Our target was a transcriptional regulator from Providencia rettgeri, or possibly one domain of it. The site was a surface made mostly of beta strands, with loops at its edges.

The target sequence: MGILVEDKLTFSSLMKYKIIDGEQFNAGMALFDKVLFKQGVPFPKEPIIVQDGQDYYIVDRQFGEVYDGKWLVKIDGKVSIRELTRMPMQRVRVSGVGMAFDCDLKDLEIIGRVVKGIEDY

The starting design, a helical minibinder of 90 residues: SRERRERRVEEALMRILEEAAEEPGMTPEELLERLYEVARGRIARRKFLAVVAQMIPLFGMSAEELAELYRRMEGSINEEDVELFRRLLQ

Computed backbone of the complex, before any changes:
């Protein structure tokens, strides 16, 4: 044997969660290959995998300013992936599940920022 | 925060599961005892059950078999909990 094989140097072992009826449950660990992030795009600081139905998301639990994009949020005790759109006066439009609605940003519980998604067609 | 403490508990439980996967001769009873000891009311019950559900693929058990094990070890488990086991594995 002439080749020494190292362990998976580019893989991260991520905690995986599944959303069931608006609750987030641990669903094991999954390996994710860091090379799937483009050069120049920072790797998330506290990444987790979140499964919602047949869709999978990588969510960074360490985030700064909330801006337009997909987010893992809790609303009235229920966890979901939502599209947020910033509006004047620190308000946001929440969409992606049922009817869209507007609210004050301070009234949302933000769990993390969605940085990658894999959806089923 | 409470959520950070629960996450640390989950991480500890997952490490125990990973170690068990590599240990010949580990029994389901022994593993569940170890998980229980670490959890000791530090994590919401249904979140603990979700971690326990990972024993199913580890030992090739059914949701019903795991439920029977859990009950035998002084845990109570209802039909809703067994359904959670099934849904976590789908």
């Amino acid at each position: 044997m002439g080749i020494l094989v190292e362990d998976k140097l580019t893989f991260s072992s991520l905690m995986k969660y599944k959303i069931i009826d608006g609750e987030q449950f641990n669903a094991g660990m999954a390996l994710f290959d860091k090379v799937l992030f483009k050069q120049g795009v920072p790797f998330p600081k506290e990444p987790i995998i979140v499964q919602d139905g047949q869709d999978y998301y990588i969510v960074d639990r360490q985030f700064g300013e909330v801006y337009d994009g997909k987010w893992l949020v809790k609303i009235d005790g229920k966890v979901s992936i939502r599209e947020l759109t910033r509006m004047p006066m620190q308000r946001v439009r929440v969409s992606g599940v049922g009817m869209a609605f507007d609210c004050d940003l301070k009234d949302l519980e933000i769990i993390g920022r969605v940085v990658k998604g894999i959806e089923d067609y | 925060s409470r959520e950070r403490r629960e996450r640390r508990v989950e991480e500890a439980l997952m490490r125990i599961l990973e170690e068990a996967a590599e240990e010949p001769g580990m029994t389901p009873e022994e593993l569940l005892e170890r998980l229980y000891e670490v959890a000791r009311g530090r994590i919401a019950r249904r979140k603990f059950l979700a971690v326990v559900a990972q024993m199913i693929p580890l030992f090739g058990m059914s949701a019903e078999e795991l439920a029977e094990l859990y009950r035998r070890m002084e845990g109570s488990i209802n039909e809703e909990d067994v359904e959670l086991f099934r849904r976590l594995l789908q």

Every structure and outcome here was predicted by a model, not measured in an experiment. Each round mutated the best design so far, the template. Mutated residues always belonged to the binder, and their contact partners to the target.

Round one was Glu3→Ile/Met14→Lys/Val51→Ala/Leu88→Tyr. Glu3 sat near the target's like-charged Glu109, Met14 lay against Met15, Asn26, Gly28 and Met29, Val51 touched Asn26, and Leu88 covered Ile20 and Phe25. The outcome was a large predicted loss of binding, with no reliable placement on the target. Burying a charge at position 14 may have contributed.

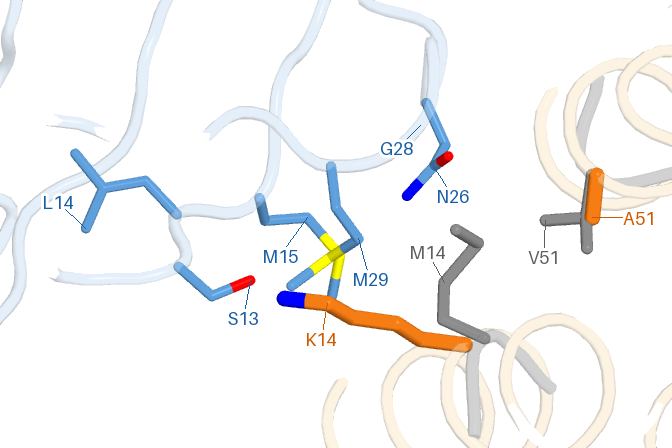
Met14→Lys/Val51→Ala, overlaid on the template's pose near target Met15, Asn26, Gly28 and Met29, with old side chains gray, new ones orange and target residues blue. In every panel, a dashed line is a polar contact in that particular model; the discussion ignores those that don't recur across predictions.

Round two tried Glu10→Ala/Ala50→Glu/Val51→Thr/Leu88→Phe. Glu10 hydrogen-bonded to the target's Tyr17, Ala50 and Leu88 flanked Phe25, and Val51 met Asn26. This was likely a far poorer binder than the template, and its position was uncertain. A carboxylate against Phe25 was one plausible culprit.

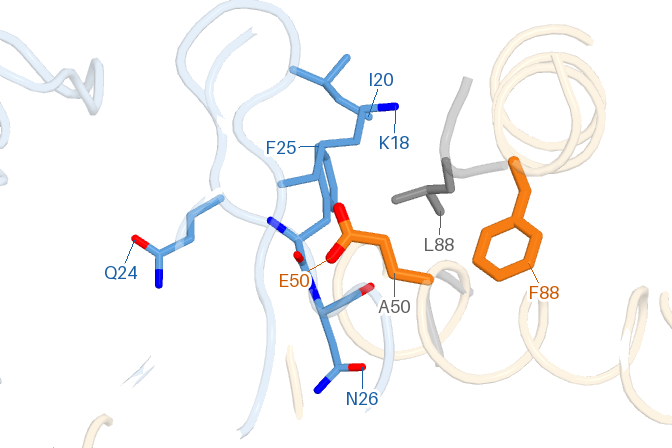
Leu88→Phe/Ala50→Glu, overlaid on the template's pose near target Ile20 and Phe25.

Round three made Glu10→Leu alone, replacing the hydrogen-bond partner of the target's Tyr17. It made predicted binding weaker. Leucine only grazed Met15 and Asn26, and the binder's Val51 lost its contact with Asn26. In this setting, little seemed to compensate for the missing bond.

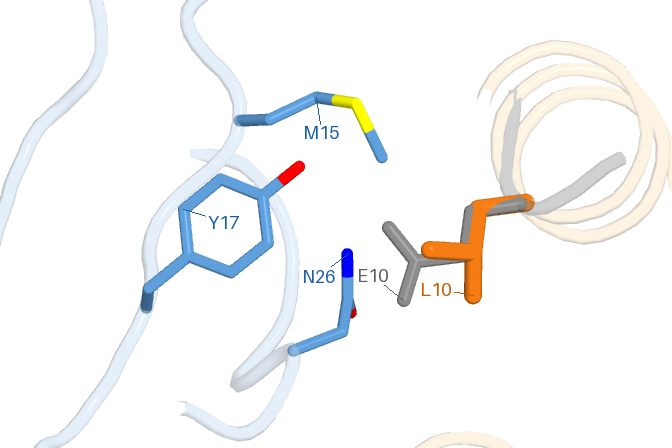
Glu10→Leu beside target Met15, Tyr17 and Asn26.

Round four combined Glu3→Lys/Val51→Glu/Gln54→Leu/Gln90→Glu. Glu3 faced the target's Glu109, Val51 touched Asn26, Gln54 lay over Ala27 and Gly28, and Gln90 made a backbone hydrogen bond with Lys18. The variant was modelled as a weaker binder. Yet Lys3 formed a salt bridge with Glu109, Glu51 hydrogen-bonded to Asn26, and the other positions kept their partners. The contacts did not explain the loss.

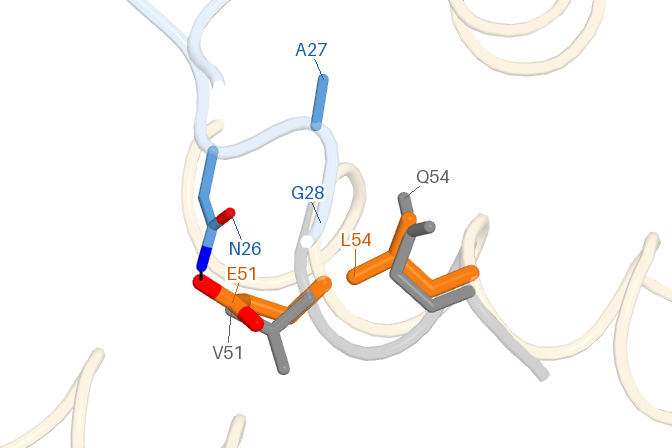
Gln54→Leu/Val51→Glu beside target Asn26, Ala27 and Gly28.

Round five took us to helix 5 with Arg87→Ala/Leu88→Asn. Arg87 had a salt bridge to the target's Asp21, a backbone hydrogen bond with Lys18 and contact with Ile20, while Leu88 rested on Ile20 and Phe25. The outcome was a steep loss of computed binding, without a dependable pose. Together, the mutations probably stripped the cover from this hydrophobic patch.

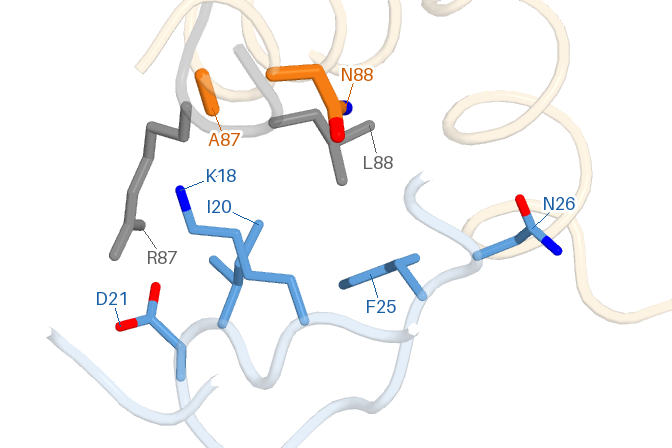
Leu88→Asn/Arg87→Ala, overlaid on the template's pose near target Ile20, Asp21 and Phe25.

Round six was Arg7→Met/Glu10→Asn/Glu18→Ile/Ala50→Val. Arg7 paired with the target's Glu46 but sat near the positive Arg61, Glu10 bonded to Tyr17, Glu18 brushed Ser13 and Met29, and Ala50 met Phe25. This was likely a much poorer binder, and the model could not place it confidently. Branched valine may have crowded Phe25, though it was not tested alone.

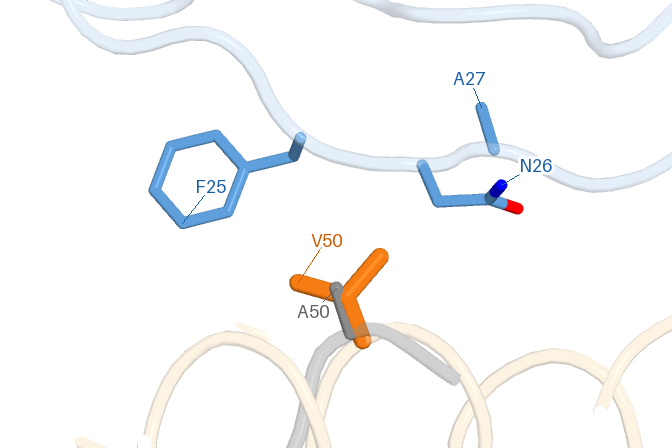
Ala50→Val beside target Phe25, Asn26 and Ala27.

Round seven tested Arg7→Ser, at the residue that sat by the target's Glu46 and Arg61. It made predicted binding essentially no different. Serine scarcely reached Arg61, and the binder's Glu3 picked up a salt bridge with the target's Lys74. Arginine's attraction and repulsion may have roughly cancelled.

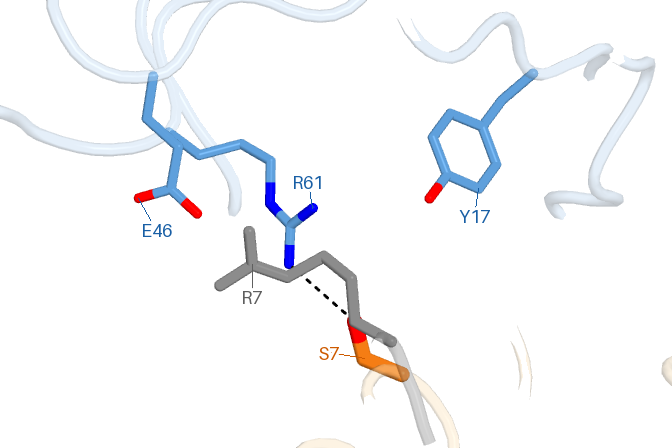
Arg7→Ser beside target Tyr17, Glu46 and Arg61.

Round eight brought Leu49→Ala/Ala50→Ser/Gln54→Asn/Glu65→Thr. Ala50 touched the target's Phe25 and Gln54 spanned Ala27 and Gly28, while Leu49 and Glu65 had no lasting partners. The variant was predicted to be a far weaker binder, with no trustworthy pose. Helix 3 may have lost both reach and stability, since serine and asparagine favor helices less than the residues they replaced.

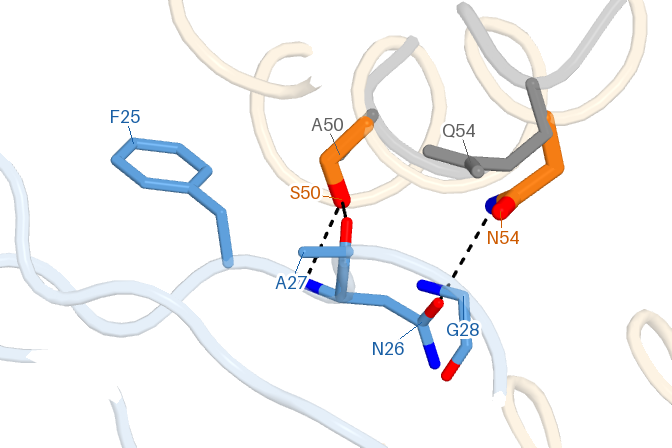
Gln54→Asn/Ala50→Ser beside target Phe25, Ala27 and Gly28.

Round nine was Glu11→Met/Glu18→His/Arg87→Asn/Leu88→Phe. Glu11 leaned on the target's Met15, Glu18 skimmed Ser13 and Met29, Arg87 engaged Lys18, Ile20 and Asp21, and Leu88 covered Ile20 and Phe25. The outcome was a large loss of modelled binding, leaving the arrangement unresolved. Asparagine could not replace arginine's salt bridge, and an aromatic ring may have been too bulky at position 88.

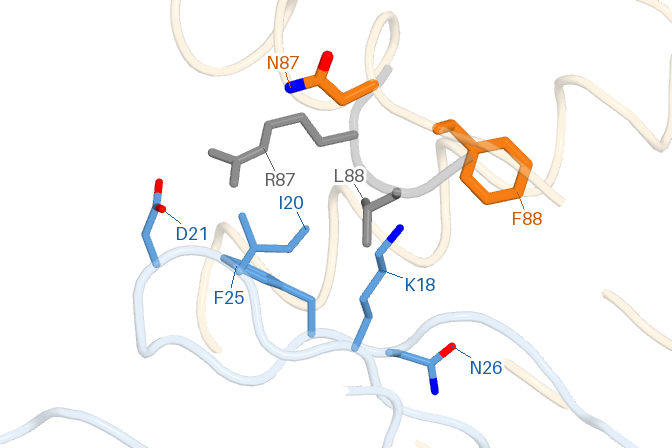
Leu88→Phe/Arg87→Asn, overlaid on the template's pose near target Ile20, Asp21 and Phe25.

Round ten tried Glu10→Met/Glu11→Lys/Met14→Asn/Met26→Ala. Glu10 bonded to the target's Tyr17, Glu11 and Met14 shared Met15, and Met14 also reached Asn26, Gly28 and Met29. The binder's Met26 sat in a loop without a steady partner. This was likely a far poorer binder, and no convincing complex emerged. With so much of helix 1's binding face altered, no single mutation could be blamed.

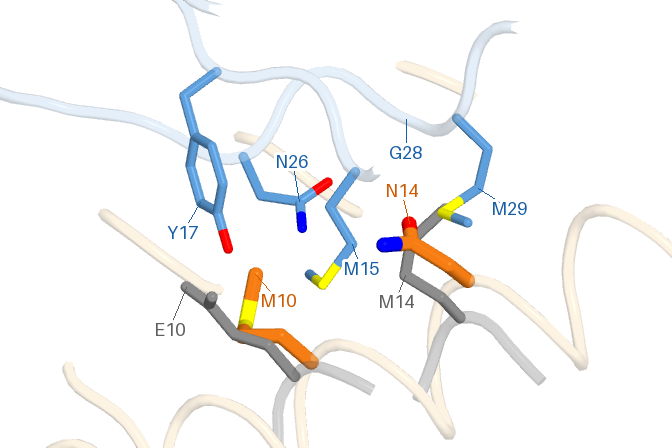
Met14→Asn/Glu10→Met beside target Met15, Tyr17, Asn26 and Gly28.

Round eleven isolated Gln54→Asn, shortening the side chain over the target's Ala27 and Gly28. It made computed binding weaker. Asparagine made only glancing contact there, and the binder's Leu88 lost touch with Phe25. These small target residues apparently called for a longer reach.

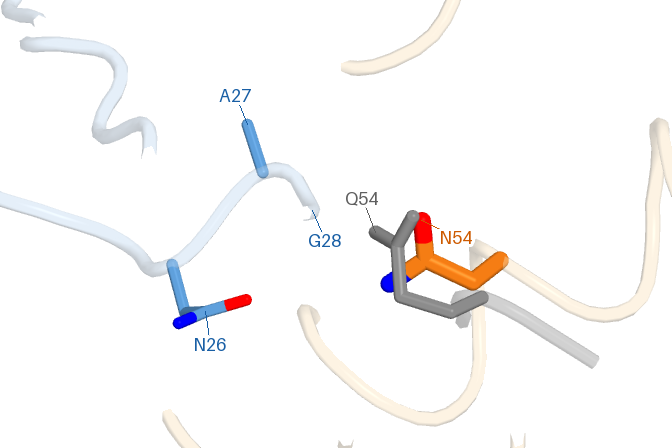
Gln54→Asn beside target Asn26, Ala27 and Gly28.

Round twelve paired Arg7→Tyr/Leu84→Phe. Arg7 lay near the target's Glu46 and Arg61, and Leu84 touched Phe25. The variant was predicted to be a stronger binder and became the template. Tyr7 settled against Met15, Tyr17, Ile48 and Arg61, while Phe84 reached Ile20 as well as Phe25. The binder's Lys47 also met Phe25, although Leu88 lost that contact and Arg46 lost its salt bridge to the target's Glu23. Broader aromatic packing probably outweighed those losses, but the credit could not be divided.

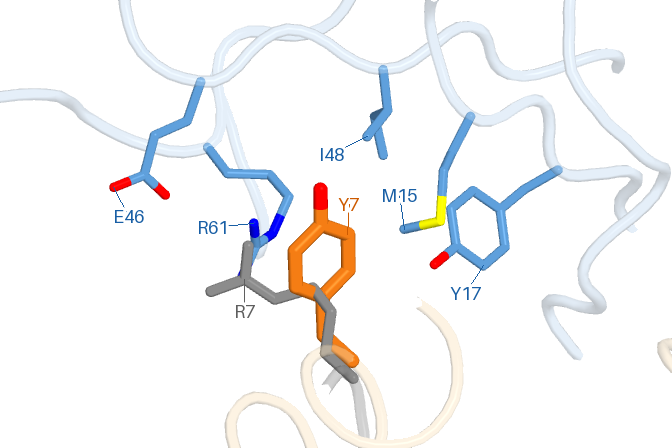
Arg7→Tyr beside target Met15, Tyr17, Ile48 and Arg61.

Round thirteen was Glu10→Leu/Met14→Asn/Lys47→Gln/Leu58→Ile. In this template, Glu10 bonded to the target's Tyr17, Met14 lay over Asn26, Gly28 and Met29, Lys47 touched Phe25, and Leu58 had no stable partner. The outcome was a predicted gain in binding, and all four were carried forward.

Asn14 hydrogen-bonded to Asn26 and the backbone of Gly28, and Gln47 to the backbone of Gln24 and Asn26. Leu10 rested against Asn26, Ile58 still made no steady contact, and the binder's Arg46 regained Glu23. Neutral amides can both donate and accept hydrogen bonds, which probably suited this strand's exposed backbone. But Leu10 and Asn14 had each appeared in losing variants, so context evidently mattered.

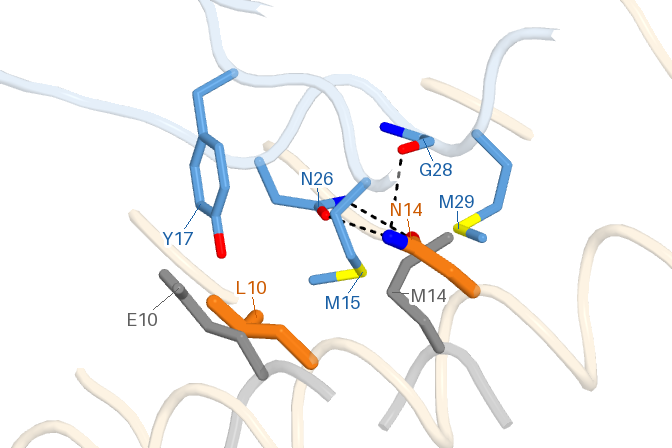
Met14→Asn/Glu10→Leu beside target Tyr17, Asn26, Gly28 and Met29.

Round fourteen tried Glu3→Lys/Ala50→Pro, at residues facing the target's Glu109 and Phe25, respectively. This was likely a much poorer binder than the template. Lys3 paired with Glu109 and Pro50 still touched Phe25, but the binder's Gln47 lost its bond to Asn26, and Phe84 lost Ile20. Proline, which lacks a backbone amide hydrogen, probably distorted helix 3.

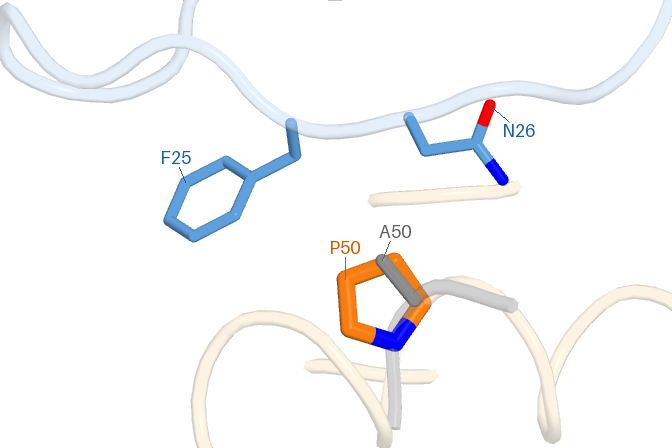
Ala50→Pro beside target Phe25 and Asn26.

Round fifteen combined Ala12→Glu/Ala39→Gly/Ser62→Thr/Phe84→Leu. Only Phe84 had steady contacts, with the target's Ile20 and Phe25. The set made predicted binding weaker. Leu84 kept only Phe25, and although Leu10 gained Met15, the binder's Asn14 and Gln47 lost their bonds to the backbone of Gly28 and Asn26. This suggested that the ring mattered, though glycine in helix 2 could also have loosened the fold.

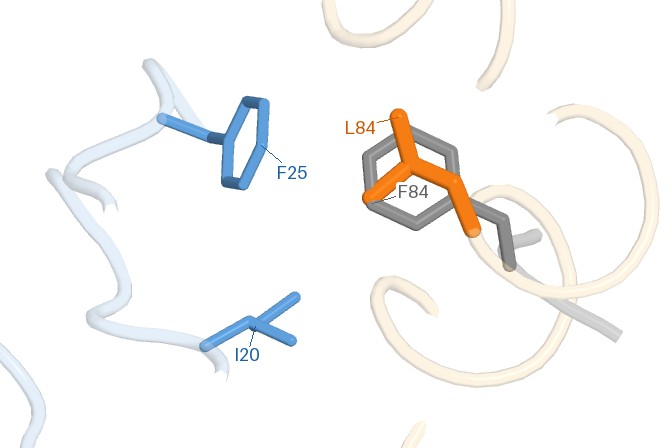
Phe84→Leu beside target Ile20 and Phe25.

Round sixteen was Tyr7→His/Leu10→Tyr/Arg46→Phe/Gln47→Met. Tyr7 lay against the target's Met15 and Arg61, Leu10 touched Asn26, Arg46 paired with Glu23, and Gln47 bonded to the backbone of Gln24 and Asn26. The variant was modelled as a far weaker binder, with no credible placement. Nonpolar side chains at 46 and 47 could not supply those polar links, which probably contributed.

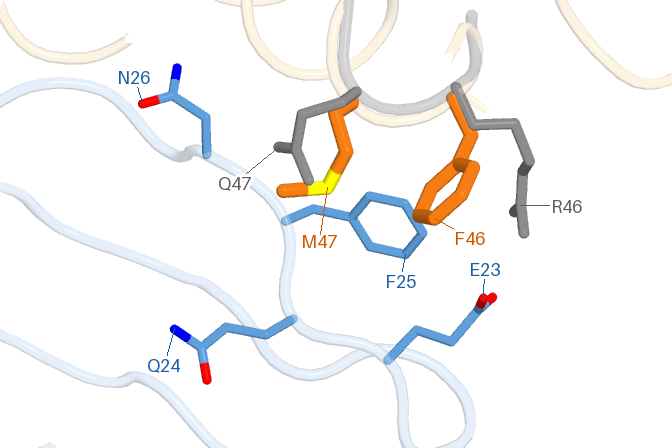
Gln47→Met/Arg46→Phe, overlaid on the template's pose near target Glu23, Gln24, Phe25 and Asn26.

Round seventeen made Val51→Thr, where valine rested against the target's Asn26. The outcome was a gain in predicted binding, and the mutation was kept. Threonine hydrogen-bonded to Asn26, apparently offering a polar partner while preserving valine's shape. Its failure in round two presumably reflected the accompanying mutations or the earlier template.

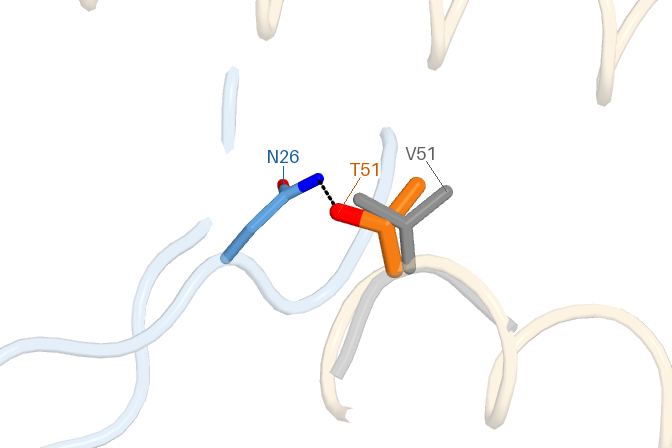
Val51→Thr beside target Asn26.

That variant was the best overall, with a confidently modelled interface and far better predicted binding than the start. It carried Arg7→Tyr/Glu10→Leu/Met14→Asn/Lys47→Gln/Val51→Thr/Leu58→Ile/Leu84→Phe.

Its sequence: SRERREYRVLEALNRILEEAAEEPGMTPEELLERLYEVARGRIARRQFLATVAQMIPIFGMSAEELAELYRRMEGSINEEDVEFFRRLLQ

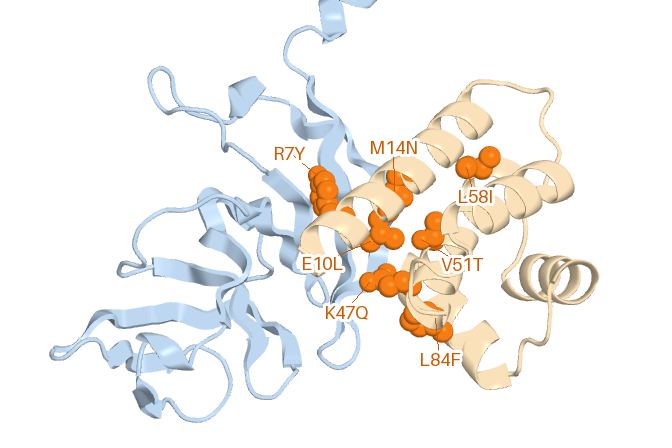
The whole final complex, with the target pale blue, the binder pale orange and side chains that differ from the start as orange spheres.

So what did this target want? Along its strand from Gln24 to Gly28, the predictions favored neutral hydrogen-bonding side chains: Asn14, Gln47 and Thr51 on the binder, with only threonine's benefit shown in isolation. Beside them, they favored Leu10 against Asn26 and a Gln54 long enough to reach Ala27 and Gly28. The target's Ile20 and Phe25 were best covered by the binder's Phe84 and Leu88, with a small Ala50 next to Phe25. Binder Tyr7 suited the target's Met15 and Arg61, while binder Arg46 and Arg87 answered the acidic Glu23 and Asp21.

The predictions argued against shortening position 54 and, less cleanly because the mutations came in groups, against proline or bulk at 50, aromatic or polar residues at 88, charges at 14 or 51, and removing the arginines at 46 and 87. An added salt bridge to the target's Glu109 rescued neither variant that had it. The designs with the best predicted binding combined snug hydrophobic packing with hydrogen bonds around the target's Asn26.